Biochemist: The target is an MpsC domain-containing protein from Bacillales, and the binder is a nanobody.

Target sequence: MTRIVHTFNNLVRDVRKKHVGKGPDQITTRFVGSWAVCEMKGNMTSVEKFAIRNDEGKRIVRELRTTFVKEIYKESQIRSEIENVVDAKLITLFCDFDVELDIAVTVYVFDRPLGLDGDT

Starting nanobody: QVQLQESGGGLVQPGGSLRLSCAASGSDFILLIMGWYRQAPGKQREQVATIVGETVTNYADSVKGRFTISRDNAKNTVYLQMNSLKPEDTAVYYCNALVLLRGLRLRESWGQGTQVTVSS

Where is the site?

Structural biologist: On a mostly helical surface spanning target residues 17–21 and parts of 45–75. Numbering runs sequentially along each chain, without an antibody scheme. Every binding verdict is a prediction from a modelled interface, so structures and outcomes alike are computed, not measured.

Biochemist: Each mutant carries nanobody substitutions and is compared with the reference, the best design so far. How would you classify T50W, N58V and G103S together?

Structural biologist: Strongly affinity-reducing, by prediction. In the starting design, CDR2's T50 rests against the target's F50, N58 hydrogen-bonds to target A51 and N54, and CDR3's G103 grazes target H19. The mutant has no reliable pose, so contacts cannot explain the loss.

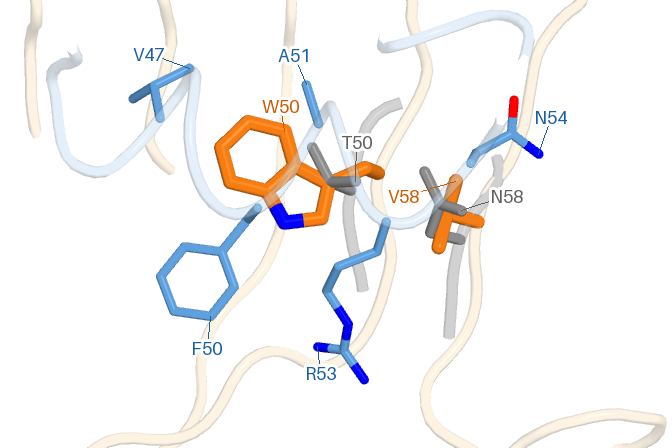
N58V and T50W near target F50, A51 and N54, with old side chains gray, new ones orange and target residues blue. The close-ups each come from a single predicted structure, whose polar contacts are dashed; the text counts only contacts that most of the models share.

Biochemist: What does N58V alone do to complex formation?

Structural biologist: It is predicted to favour it, and becomes the reference. Valine trades asparagine's hydrogen bonds for packing against the target's F50, A51 and N54, suggesting that this largely nonpolar patch prefers a hydrophobic partner. The previous loss therefore probably involves T50W or G103S.

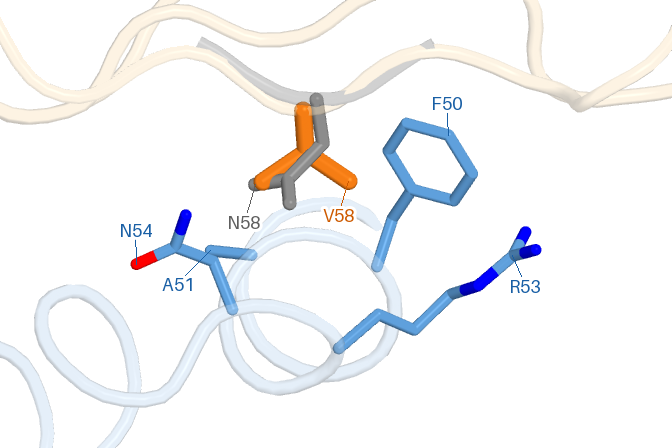
N58V beside target F50, A51, R53 and N54.

Biochemist: Are L32F, Y59F and L106M together favourable?

Structural biologist: Yes, predicted favourable, and all are kept. In CDR1, F32 reaches the target's I60 as well as L64. In CDR3, M106 retains leucine's backbone hydrogen bond to target H19 and packing on F68, adding V20 and L64. CDR2's position 59 stays peripheral. Fuller hydrophobic coverage may explain the gain, though no substitution is isolated.

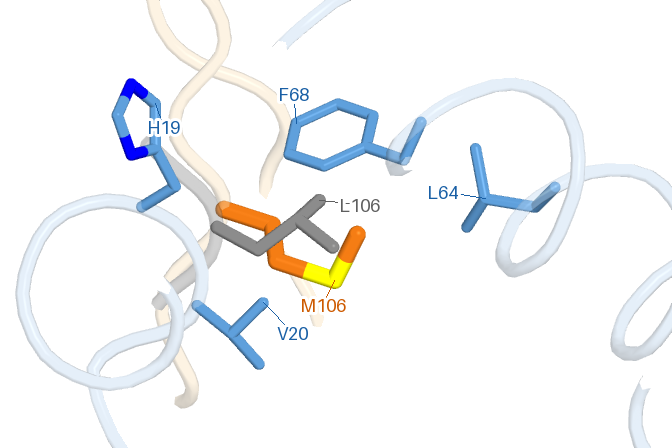
L106M with target H19, V20, L64 and F68.

Biochemist: Is binding impaired by M34V with L104N?

Structural biologist: No, predicted binding is enhanced, making this the reference. CDR3's N104 still lies against the target's E71 and adds a hydrogen bond to E75, plausibly suiting that acidic edge. Nanobody N96 also gains a bond to target S46. CDR1's position 34 has no lasting contact either way, but could contribute indirectly.

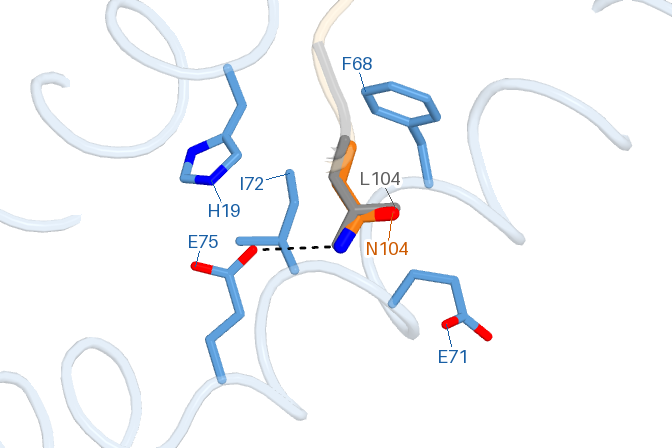
L104N near target E71 and E75.

Biochemist: How would you classify L100D, G103I and E108V, all in CDR3?

Structural biologist: As sharply reducing predicted affinity. Aspartate gives up leucine's packing on the target's L64, a poor partner for a charge. I103 finds no stable contact. V108 still touches target T45 but loses glutamate's hydrogen bonds to S46 and V47. Any of these could contribute.

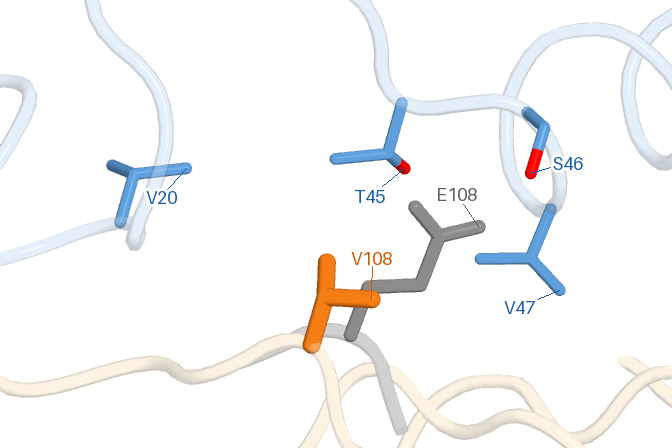
E108V near target T45, S46 and V47.

Biochemist: What is the outcome of M106V?

Structural biologist: Complex formation is predicted to be strongly disfavoured. The backbone bond to the target's H19 survives, but packing against V20, L64 and F68 disappears. Valine is presumably too short to reach a hydrophobic cluster that leucine and methionine both contact.

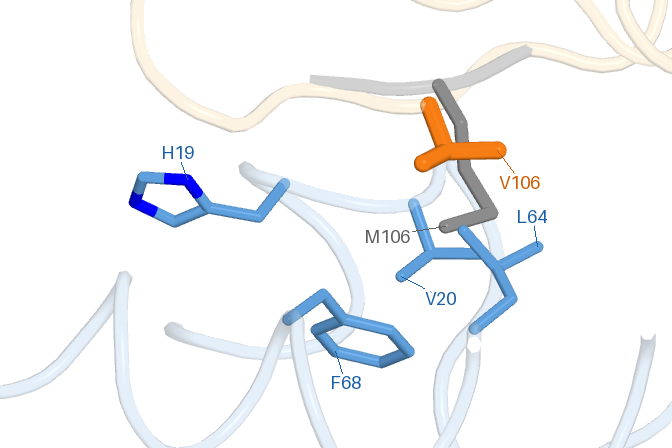
M106V with target H19, V20, L64 and F68.

Biochemist: Is combining F32L, V58N and N104L favourable?

Structural biologist: No, it is predicted to be very unfavourable. All three restore starting residues. L32 loses the target's I60, N58 exchanges packing around target F50 for hydrogen bonds, and L104 gains target F68 but drops the bond to E75. That fits the earlier gains without apportioning them.

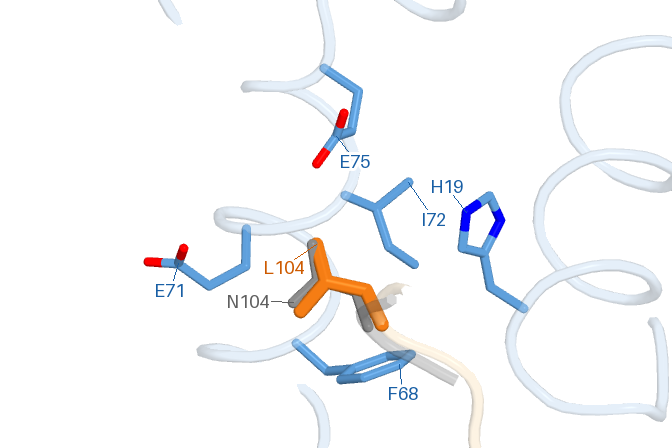
N104L near target F68, E71 and E75.

Biochemist: Does I33V with E108F impair binding?

Structural biologist: Yes, severely, in the prediction. CDR1's I33 packs against the target's V47, E48 and A51, whereas the shorter valine reaches only V47. F108 keeps contact with target T45, but its ring cannot replace glutamate's hydrogen bonds. The two effects cannot be separated here.

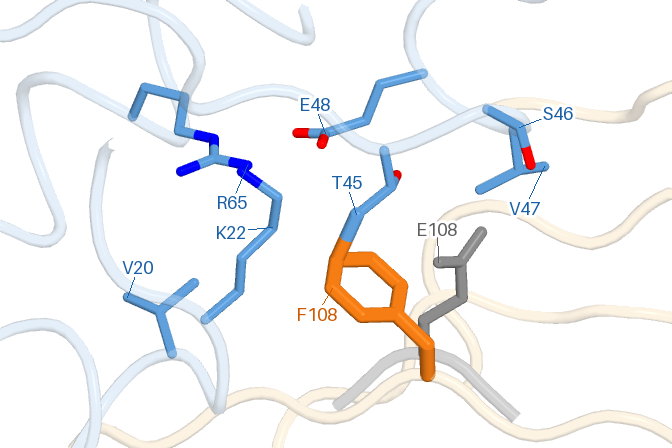
E108F near target T45, S46 and V47.

Biochemist: And how would you classify E108T alone?

Structural biologist: Predicted neutral, so the reference keeps E108. Threonine also touches the target's T45 and loses the bonds to S46 and V47, but framework Y37 now bonds to both, possibly compensating. Losing glutamate's bonds thus need not explain the drops in the E108V and E108F mutants.

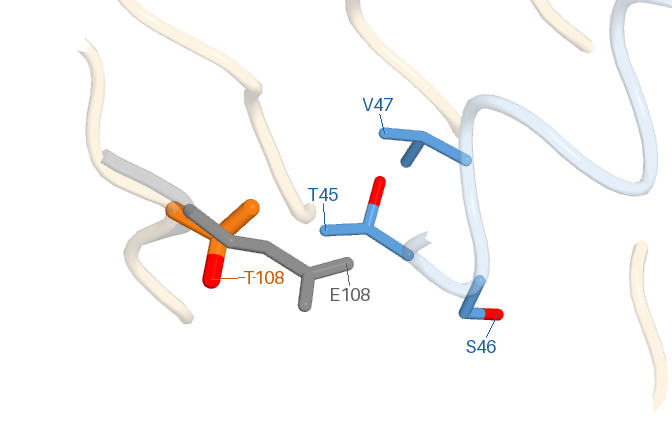
E108T beside target T45, S46 and V47.

Biochemist: What does V99I do to complex formation?

Structural biologist: It is predicted to leave it essentially unaffected, and V99 stays. Neither side chain at this CDR3 position engages the target consistently, so the extra carbon probably has nothing there to pack against.

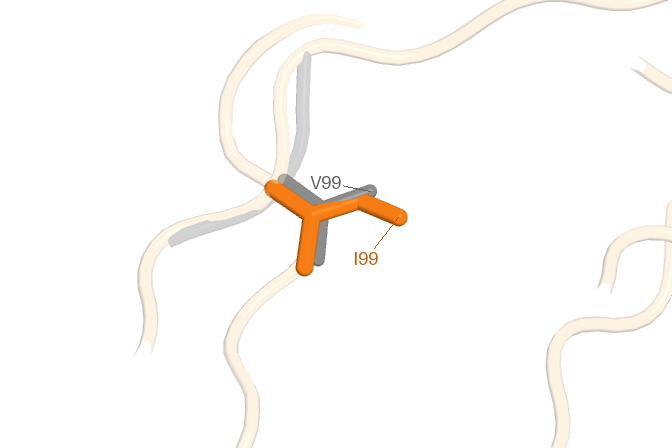
V99I, with no target residue close enough to draw.

Biochemist: Are F32N, F59Y and N104K favourable together?

Structural biologist: No, markedly unfavourable by prediction. Polar N32 keeps the target's L64 but loses I60, and Y59 remains peripheral. Lysine might seem suited to the target's acidic E71 and E75, yet K104 forms no salt bridge and loses both asparagine's packing and its hydrogen bond.

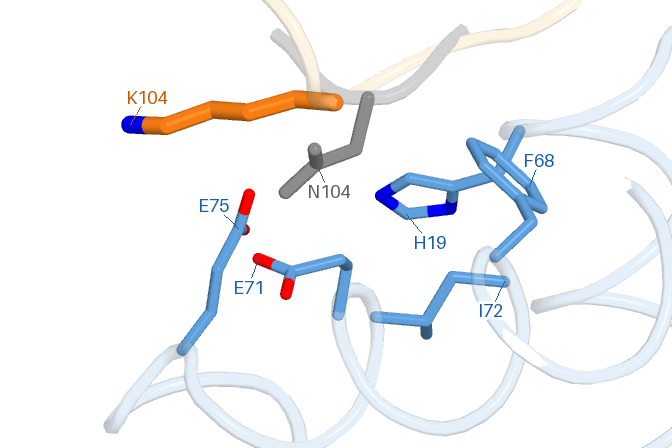
N104K near target H19, F68, E71 and E75.

Biochemist: Is binding impaired by V34R, F59V and G103L?

Structural biologist: Yes, predicted binding falls steeply, with no dependable pose. In the reference, V34 has no lasting target contact, F59 only brushes target F50 and R53, and G103 skims target H19 and E75. Contacts don't explain this, though folding or loop shape might.

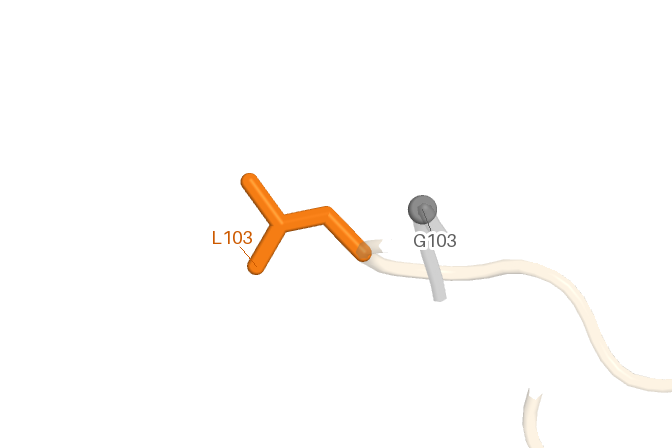
G103L, with no target residue close enough to draw.

Biochemist: How would you classify I33P, T50E and A97I?

Structural biologist: Heavily affinity-reducing, as modelled. The reference's I33 covers the target's V47, E48 and A51, its T50 meets target F50 and A51, and CDR3's A97 hardly reaches target V47. Proline may distort CDR1, and glutamate may put charge against a nonpolar patch, but no convincing pose emerges to check either idea.

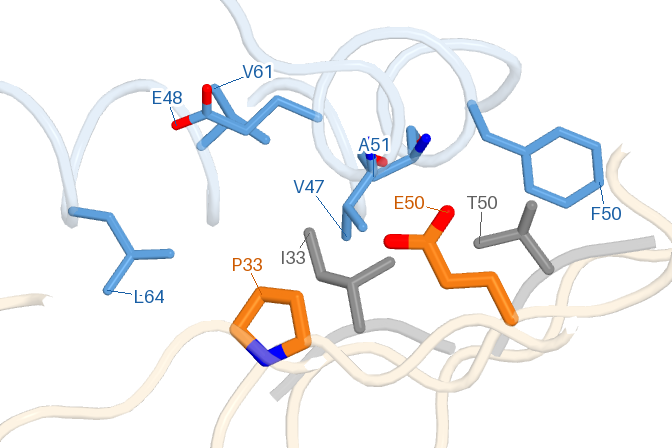
T50E and I33P near target V47, E48, F50 and A51.

Biochemist: What is the outcome of I33Y, R105H and E108H?

Structural biologist: Complex formation is predicted to be greatly disfavoured. Rings replace I33, CDR3's R105, which lies against the target's H19, and the hydrogen-bonding E108. Tyrosine might crowd the target's V47 and A51, but the pose is too uncertain to assign a cause.

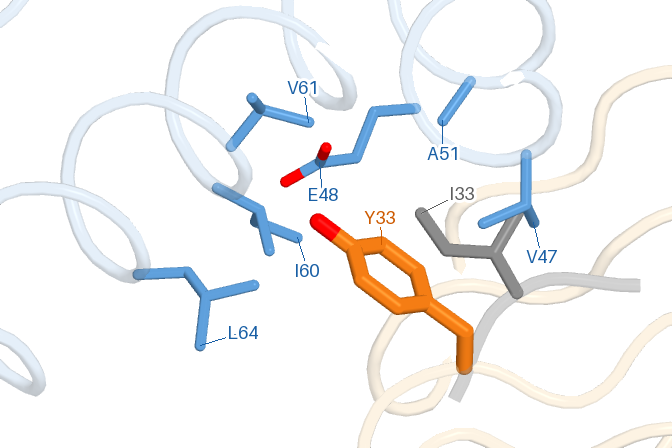
I33Y near target V47, E48 and A51.

Biochemist: Are T50Y, N96Q and N104T favourable together?

Structural biologist: Yes, predicted favourable, and this becomes the reference. Y50 packs on the target's V47 and F50, where threonine met F50 and A51. CDR3's Q96 preserves asparagine's contacts with target S46 and V47. T104 gives up target E75 but bonds through its backbone to H19 and packs against F68, E71 and I72. Nanobody F59 gains a backbone bond, and framework D61 a salt bridge, both to target R53. Broader contact may explain the gain, which belongs to the whole set.

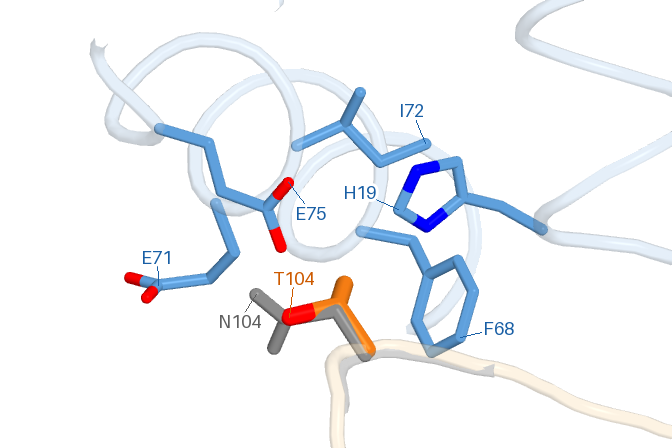
N104T with target H19, F68, E71 and I72.

Biochemist: Does F32R with L100M impair binding?

Structural biologist: Yes, the predicted loss is large. Arginine loses the target's I60 and only grazes L64, while M100 lacks leucine's steady contact with that same L64. Both withdraw packing from one hydrophobic stretch, a likely cause of the drop.

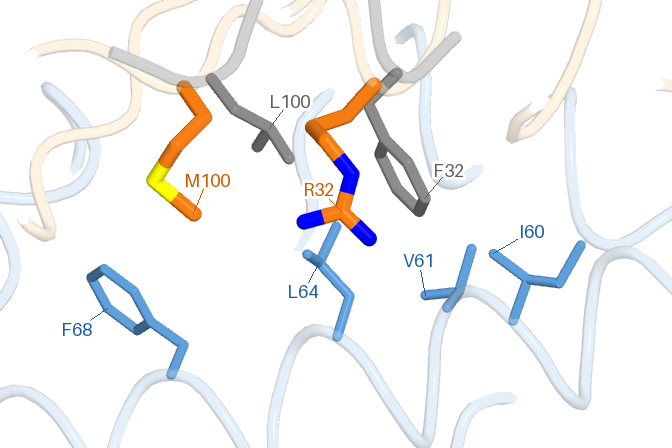
F32R and L100M near target I60, L64 and F68.

Biochemist: Which design is best overall?

Structural biologist: The one carrying L32F, M34V, T50Y, N58V, Y59F, N96Q, L104T and L106M. It has a confidently modelled interface and is predicted to bind far better than the start.

Final nanobody: QVQLQESGGGLVQPGGSLRLSCAASGSDFILFIVGWYRQAPGKQREQVAYIVGETVTVFADSVKGRFTISRDNAKNTVYLQMNSLKPEDTAVYYCQALVLLRGTRMRESWGQGTQVTVSS

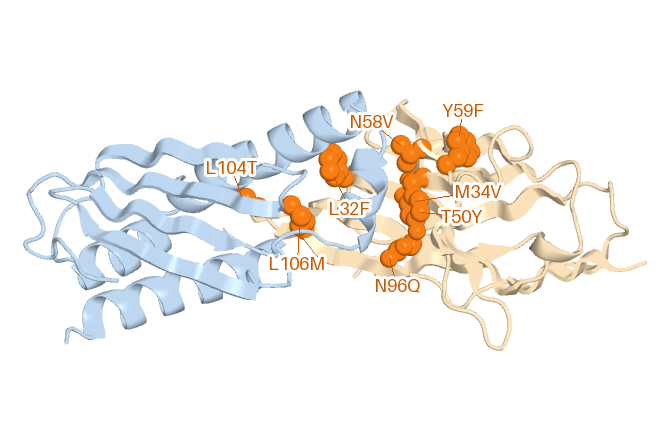
The final complex, target pale blue and nanobody pale orange, with side chains that differ from the start as orange spheres.

Biochemist: So what does this target want?

Structural biologist: The predictions favour hydrophobic coverage of two patches. The target's V20, I60, L64 and F68 are met by nanobody F32, L100 and a long nonpolar side chain at 106. The target's V47, F50 and A51 are met by nanobody I33, Y50 and V58. Single substitutions support positions 58 and 106, while the rest is inferred from combinations.

Around these patches, the favoured design has CDR3 backbone bonds to target K18 and H19, polar partners for target S46, an acidic partner for target R53 and a small polar residue at nanobody 104. Position 108 tolerates threonine, and 99 isoleucine.

The predictions argue against shortening 106 to valine or restoring asparagine at 58. More tentatively, they discourage charge at 32, 50 or 100, lysine at 104, and replacing I33 or G103.